Interviewer: The target is a rhodanese domain-containing protein from Campylobacter: MRKILLLGAAAAMAFAEISTVQVSPEAIKNYEQIVDIRTPAEWMETGVIKGAKTITFNATDKEGFLNELKANVDLKKPVALICRSGRRSAAAAMMIDSPELNIINLDGGMGSLINQGYKTTPYQK

The starting antibody Fv, numbered sequentially along each chain, is: VH: QVQLVQSGAEVKKPGASVKVSCKAFGYTSTSYFNHWVRQAPGQGLEWVGWIRLYRGVANYAQKFQGRVTMTRDTSISTAYMELSRLRSDDTAVYYCARLLGGSLATGIWGQGTMVTVSS VL: DIQMTQSPSSVSASVGDRVTIACRASESVDYYFNWYQQRPGKAPQLLIYAGSILHSGVPSRFSGSGSGTDFTLTINSLQPEDFATYYCQQTILTPWTFGGGTKLEIK

Predicted structure:
Amino acid sequence: MRKILLLGAAAAMAFAEISTVQVSPEAIKNYEQIVDIRTPAEWMETGVIKGAKTITFNATDKEGFLNELKANVDLKKPVALICRSGRRSAAAAMMIDSPELNIINLDGGMGSLINQGYKTTPYQK
Amino acid sequence: QVQLVQSGAEVKKPGASVKVSCKAFGYTSTSYFNHWVRQAPGQGLEWVGWIRLYRGVANYAQKFQGRVTMTRDTSISTAYMELSRLRSDDTAVYYCARLLGGSLATGIWGQGTMVTVSS
Amino acid sequence: DIQMTQSPSSVSASVGDRVTIACRASESVDYYFNWYQQRPGKAPQLLIYAGSILHSGVPSRFSGSGSGTDFTLTINSLQPEDFATYYCQQTILTPWTFGGGTKLEIK
């Protein structure tokens, strides 16, 4: 009884849905699918998270962004969005929100992540 | 097309609480966020907060943090806003609203609920 | 918080006139910017979202322009039903803030 309850509680916590997460070098390790939604100029300037997909979010073209996501990530799994500071990624997450998607906003963005000492990967076209 | 129908006007004394309901009718391509905007008599619009309908997670303007609670009952398609420790400057029309699908613009508004706080 | 400053606070105009209403954000809001119309005694209604996109059913005499911090709503050839109060709004950062409104009155 006690062992089953503890395992059940831990499993439930591990599957709890998270919509916004404060970004850190440790936190990004929890996400298989990270999408950097900044512009190409921003990717060139700072580099990107190793393994991240680079898909610019244009607030006037939600459908184009969703099509790029479908082509680049598995939408049945969590997708974490990151931008410069968290503002664009929070807005994007709200705009594409649906019962079928699990979108996470990495609050603080690349600015906070780099300031915490994360070493980015150079962006290559 | 979705319609949002709100509960009727309320008159409250300072220190009381009010709970406004907002029932949705119809099916739509709107976003799954319900949010609340208030308008004091003769004044402009002030955002109170939003709630994600399927997940139940809410976000409030700092000004209302600790006094406002937003909930929903998905079985009856109804969102709620409760405001406690009412003050005379909480007198306003309270609108529930939904975002237009695929944007952060408010595409659908309820008719509004007048809440009057007076001694 | 992001402050939204509308100007003018009121304007008198005649049917057929062209009117422009300005809204300035205290920081860049990119294209997370909307315009609403509120007729007396009614709830607000969406006119324009993402700075320039007309909401379904909004007449083409309404247009929006701008990005970042400076936005303009233009109404060409005013009609009797256009006499209302207009609000701008930003949605890049909570709390989502509105401008103070511009009341458009018949001259």

Designer: All structures and outcomes here are computed predictions, not measurements.

Interviewer: The first round is VH-untouched: VL Y31L, where Tyr31 grazes target Ala59. Does it tighten or loosen the modelled complex?

Designer: It tightens the modelled complex and becomes the current lead. Leu31 makes no lasting contact, while VH Arg52 gains packing against target Asp97. The local contacts don't explain the improvement.

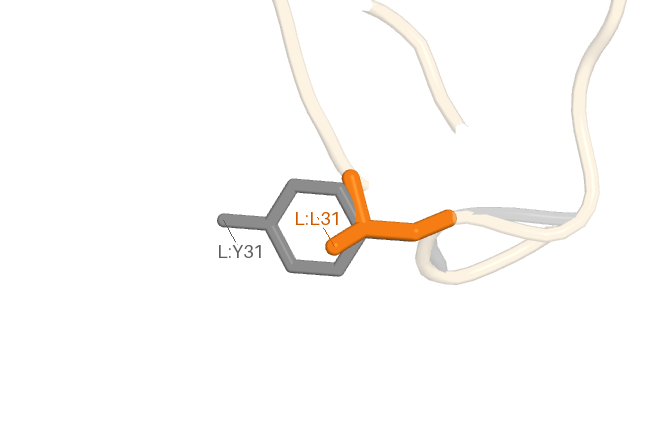
VL Y31L, with the old side chain (gray) overlaid on the new (orange); target residues, otherwise blue, are too distant to appear. Here and below, any dashes link polar atoms that lie close in one sampled model; only those that persist from model to model count as bonds in the text.

Interviewer: Next come VH F33L and G102Y. Phe33 rests against target Met94 and Asp97, and Gly102 brushes target Ala59, Lys62 and Met95. A weaker or stronger partner?

Designer: Much weaker, by prediction. Leu33 keeps Met94 but loses Asp97, Tyr102 meets target Thr60, and VH Arg52 and Arg55 change partners. Lost aromatic packing or added loop bulk could be responsible.

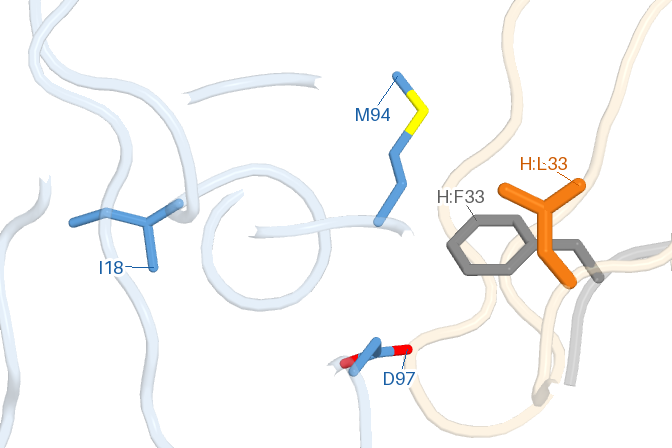
VH F33L with target Ile18, Met94 and Asp97.

Interviewer: VH L104V alters a CDR-H3 leucine lying against target Ala91, Met94 and Met95. How does it rank against the current lead?

Designer: Far below in predicted binding, and no reliable pose emerges. Valine is shorter and branches nearer the backbone, so it probably cannot cover this hydrophobic helix face.

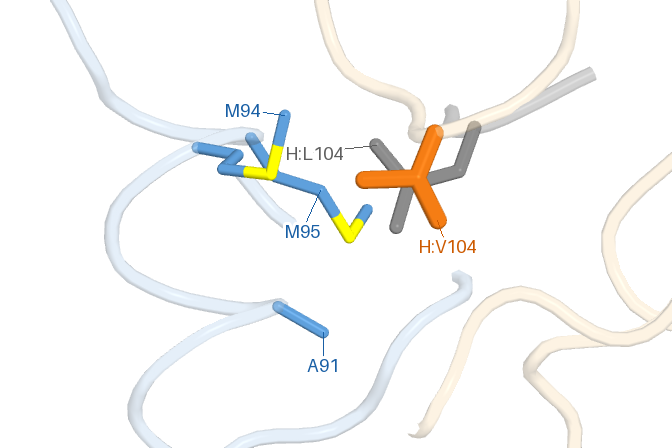
VH L104V with target Ala91, Met94 and Met95.

Interviewer: VH F33K and Y54F change the ring on target Met94 and Asp97 and the ring on target Pro99. Do they enhance binding?

Designer: No, predicted binding falls sharply, leaving the pose uncertain. A charge beside Met94 is plausibly costly, but the two replacements can't be separated.

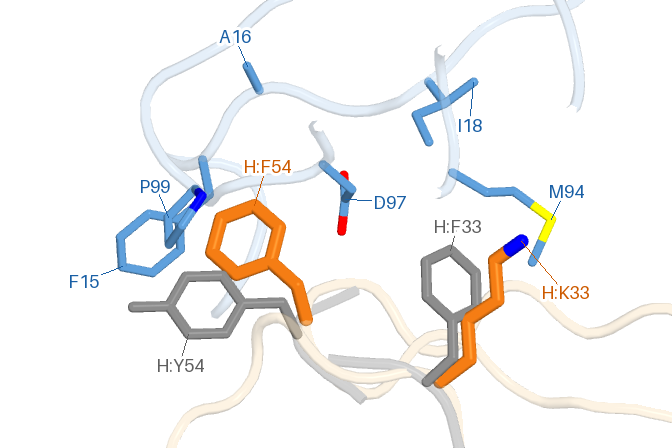
VH F33K and Y54F, overlaid on the earlier pose, with target residues including Met94, Asp97 and Pro99.

Interviewer: VL Y32F removes the hydroxyl from a ring contacting target Ala59 and Ala91. Does it hold on more tightly?

Designer: In the model, yes, and it is carried forward. Phe32 keeps both contacts and adds target Phe57 and Met95, although VH Arg52 and Arg55 lose some packing. This nonpolar patch seems to prefer a ring without a polar tip.

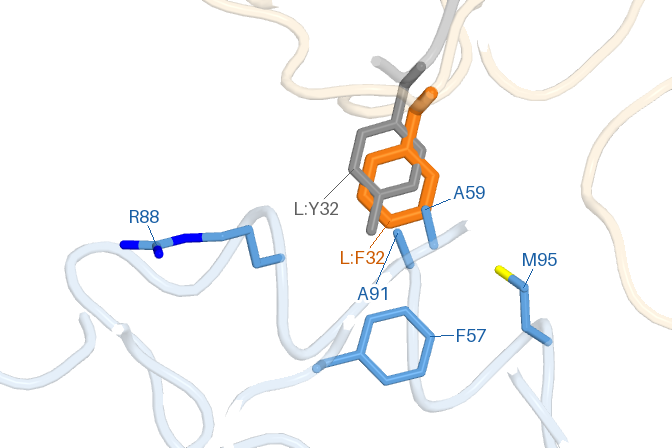
VL Y32F with target Phe57, Ala59, Arg88, Ala91 and Met95.

Interviewer: In the current lead, VL Leu31 skims target Ala59 and Thr60. Does L31R tighten or loosen the complex?

Designer: Neither; predicted binding is about the same, so leucine stays. Arginine skims the same residues, suggesting a peripheral position where charge adds little.

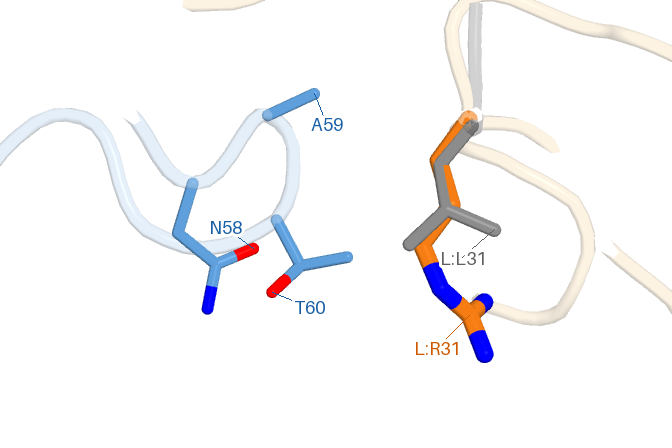
VL L31R with target Asn58, Ala59 and Thr60.

Interviewer: VH G101D comes with VL I53L. Gly101 has no stable contact, and Ile53 leans on target Thr60. Weaker or stronger?

Designer: Stronger, the model suggests, and both are kept. Asp101 forms a salt bridge with target Lys62, while Leu53 stays on Thr60. The charge pair is a plausible contributor, though neither replacement is tested alone.

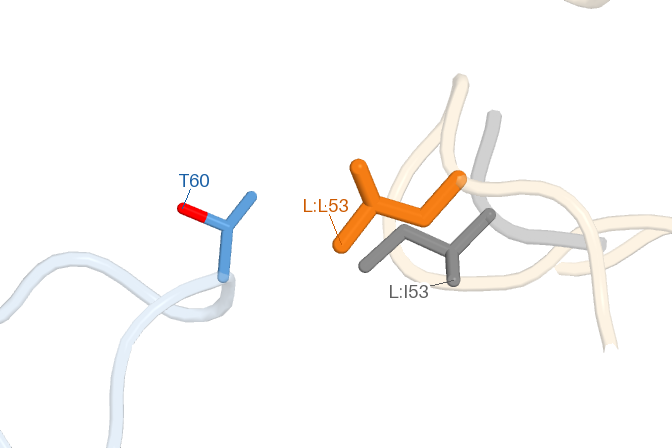
VL I53L with target Thr60.

Interviewer: Where does VH Y54H rank, replacing the tyrosine against target Pro99?

Designer: About level in predicted binding, so it isn't adopted. His54 keeps Pro99 and both packs against and hydrogen-bonds to target Asp97. Either ring apparently suits this target loop.

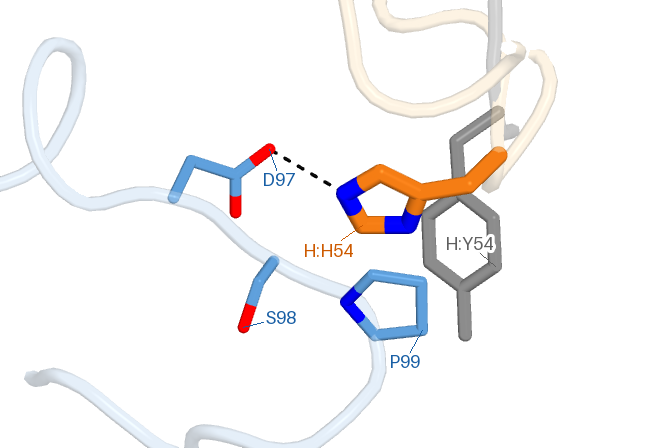
VH Y54H with target Asp97, Ser98 and Pro99.

Interviewer: VL Thr91 only just reaches target Ala91. Does T91F enhance binding?

Designer: No, it greatly reduces computed binding. Phenylalanine makes only glancing contact with target Ala91 and Met95. Its bulk may disturb neighbouring binder loops, though the contacts don't establish that.

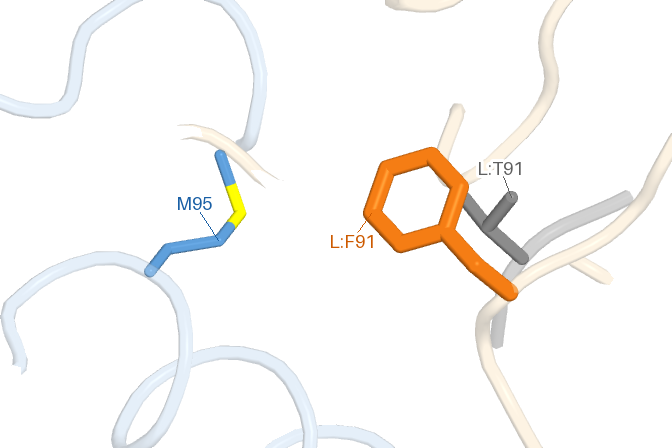
VL T91F with target Met95.

Interviewer: VH Leu99 has no consistent target contact. Does L99Y hold on more tightly?

Designer: Seemingly not; its predicted grip loosens. Tyr99 grazes target Met94, VL Ala50 loses target Thr60, and VH Asp101 sits near the like-charged target Glu63. The larger ring may displace CDR-H3.

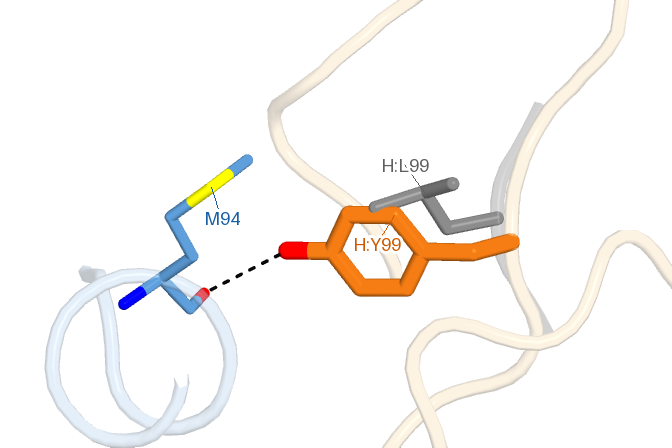
VH L99Y with target Met94.

Interviewer: Does VH L99D, replacing that same leucine, tighten or loosen the complex?

Designer: It loosens the modelled complex considerably. Asp99 doesn't engage the target either. VH Asp101 trades its salt bridge with target Lys62 for a backbone hydrogen bond, VH Tyr32 loses target Pro99, and VL Trp96 loses target Met94, although VH Arg55 gains a bridge to target Asp97. Both rounds suggest that leucine supports the loop's shape.

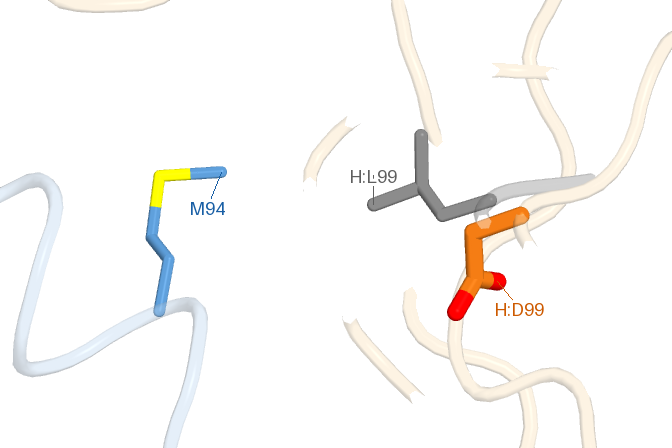
VH L99D with target Met94.

Interviewer: VH Val57 lies against target Glu17. Is V57D a weaker or stronger partner?

Designer: Stronger in the prediction, and it becomes the current lead. Asp57 has no persistent target contact. An acid might be expected to repel Glu17, so the contacts leave this gain unexplained.

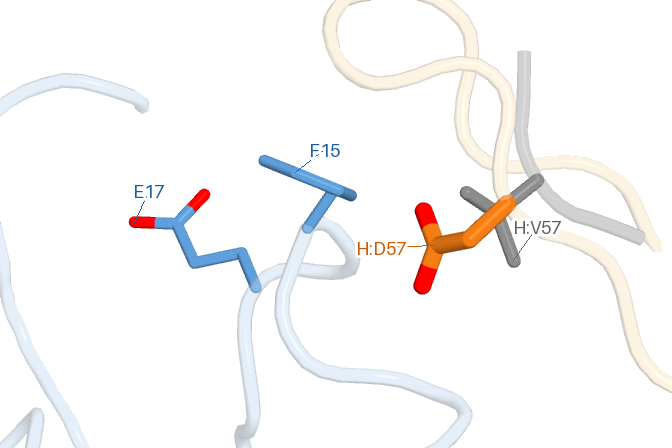
VH V57D with target Phe15 and Glu17.

Interviewer: VH F33Y adds a hydroxyl to the ring on target Met94 and Asp97. How does it rank?

Designer: Roughly level in the model, so Phe33 stays. Tyrosine keeps both contacts and hydrogen-bonds to Asp97. That bond may only repay the cost of taking the hydroxyl out of water.

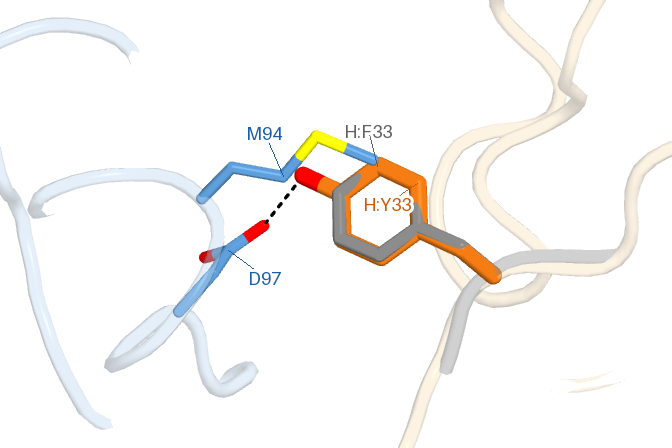
VH F33Y with target Met94 and Asp97.

Interviewer: VH S103D is paired with VL L93G. Ser103 brushes target Met95, and Leu93 rests on target Arg87. Is the hold tighter?

Designer: No, the predicted grip is far looser. Asp103 lightly contacts target Ala59 and Met95, and Gly93 loses Arg87, which VL Ile2 now meets. VH Tyr32 also loses target Ser98. Charge beside a nonpolar patch, the missing leucine side chain, or both could be to blame.

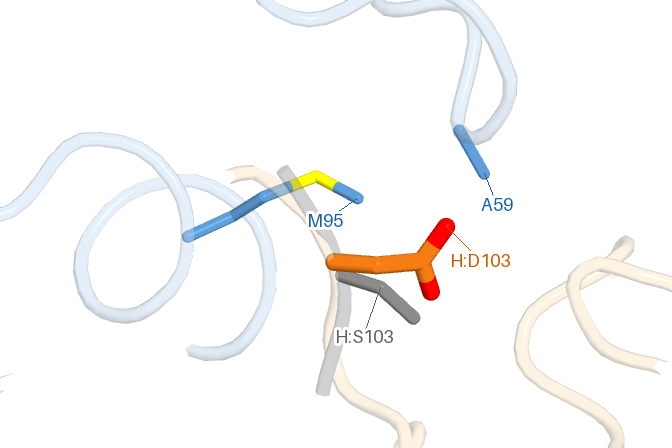
VH S103D with target Ala59 and Met95.

Interviewer: VL Asp30 makes faint contact with target Arg88. Does D30P tighten or loosen the complex?

Designer: It loosens the computed complex. Pro30 has no steady partner, though VL Ile92 picks up Arg88. Proline may remove a helpful charge attraction or constrain CDR-L1.

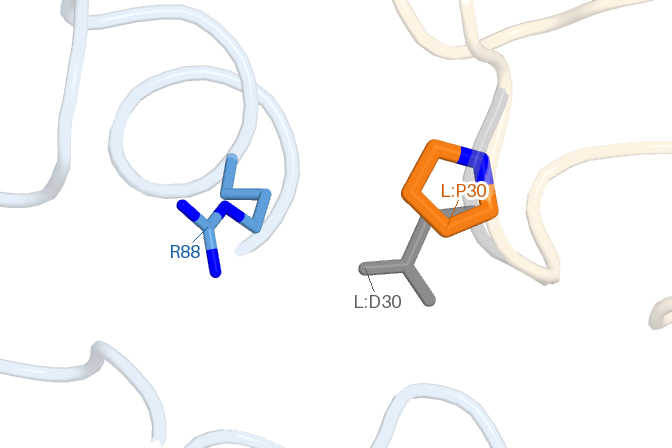
VL D30P with target Arg88.

Interviewer: VL L93D replaces the leucine on target Arg87. Weaker or stronger?

Designer: Apparently neither in the model, so leucine remains. Asp93 keeps the packing and adds a salt bridge to Arg87, which VL Ile2 also contacts. Arginine offers both a nonpolar stem and a charged tip, which may be why either residue serves.

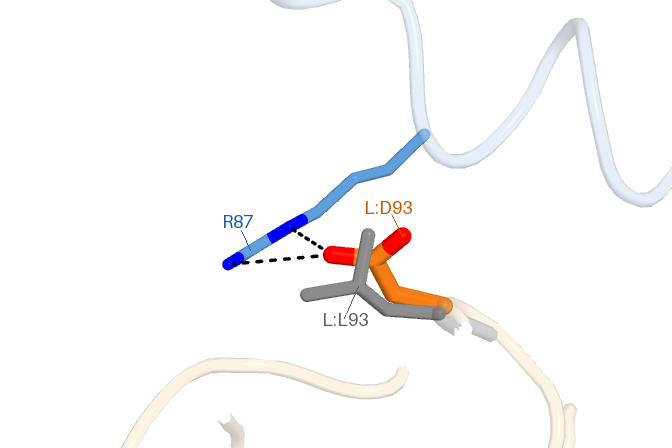
VL L93D with target Arg87.

Interviewer: Which design ranks best overall?

Designer: The one carrying VH V57D and G101D with VL Y31L, Y32F and I53L. It is predicted to bind far better than the start, with a confidently modelled interface: VH: QVQLVQSGAEVKKPGASVKVSCKAFGYTSTSYFNHWVRQAPGQGLEWVGWIRLYRGDANYAQKFQGRVTMTRDTSISTAYMELSRLRSDDTAVYYCARLLDGSLATGIWGQGTMVTVSS VL: DIQMTQSPSSVSASVGDRVTIACRASESVDLFFNWYQQRPGKAPQLLIYAGSLLHSGVPSRFSGSGSGTDFTLTINSLQPEDFATYYCQQTILTPWTFGGGTKLEIK

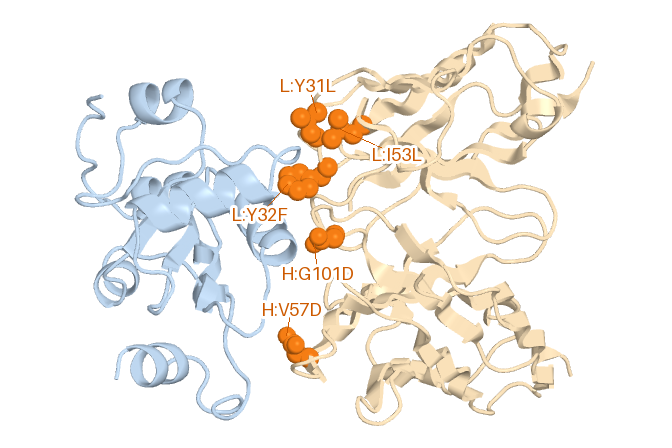
The final complex, with the target pale blue, the binder pale orange and the changed side chains as orange spheres.

Interviewer: What does this target want from a binder?

Designer: The predictions favor hydrophobic cover for the target helix bearing Ala91, Met94 and Met95. That means leucine at VH 104, phenylalanine at VL 32, and phenylalanine or tyrosine at VH 33, alongside VH Trp50 and VL Trp96. The target loop from Asp97 to Pro99 takes rings, VH Tyr32 and tyrosine or histidine at VH 54, plus a salt bridge from VH Arg52.

Around that core, acids meet the target's bases: VH Asp101 pairs with Lys62, and VL Glu27 with Arg87. VL Ile92 and either leucine or aspartate at VL 93 also contact Arg87, while VL Ala50 and Leu53 cover target Thr60.

The predictions also favor VL Leu31, VH Asp57 and VH Leu99, despite little direct contact. They disfavor valine at VH 104, a bulky ring at VL 91, proline at VL 30, and tyrosine or aspartate at VH 99. An extra hydrogen bond or salt bridge does not by itself ensure better predicted binding.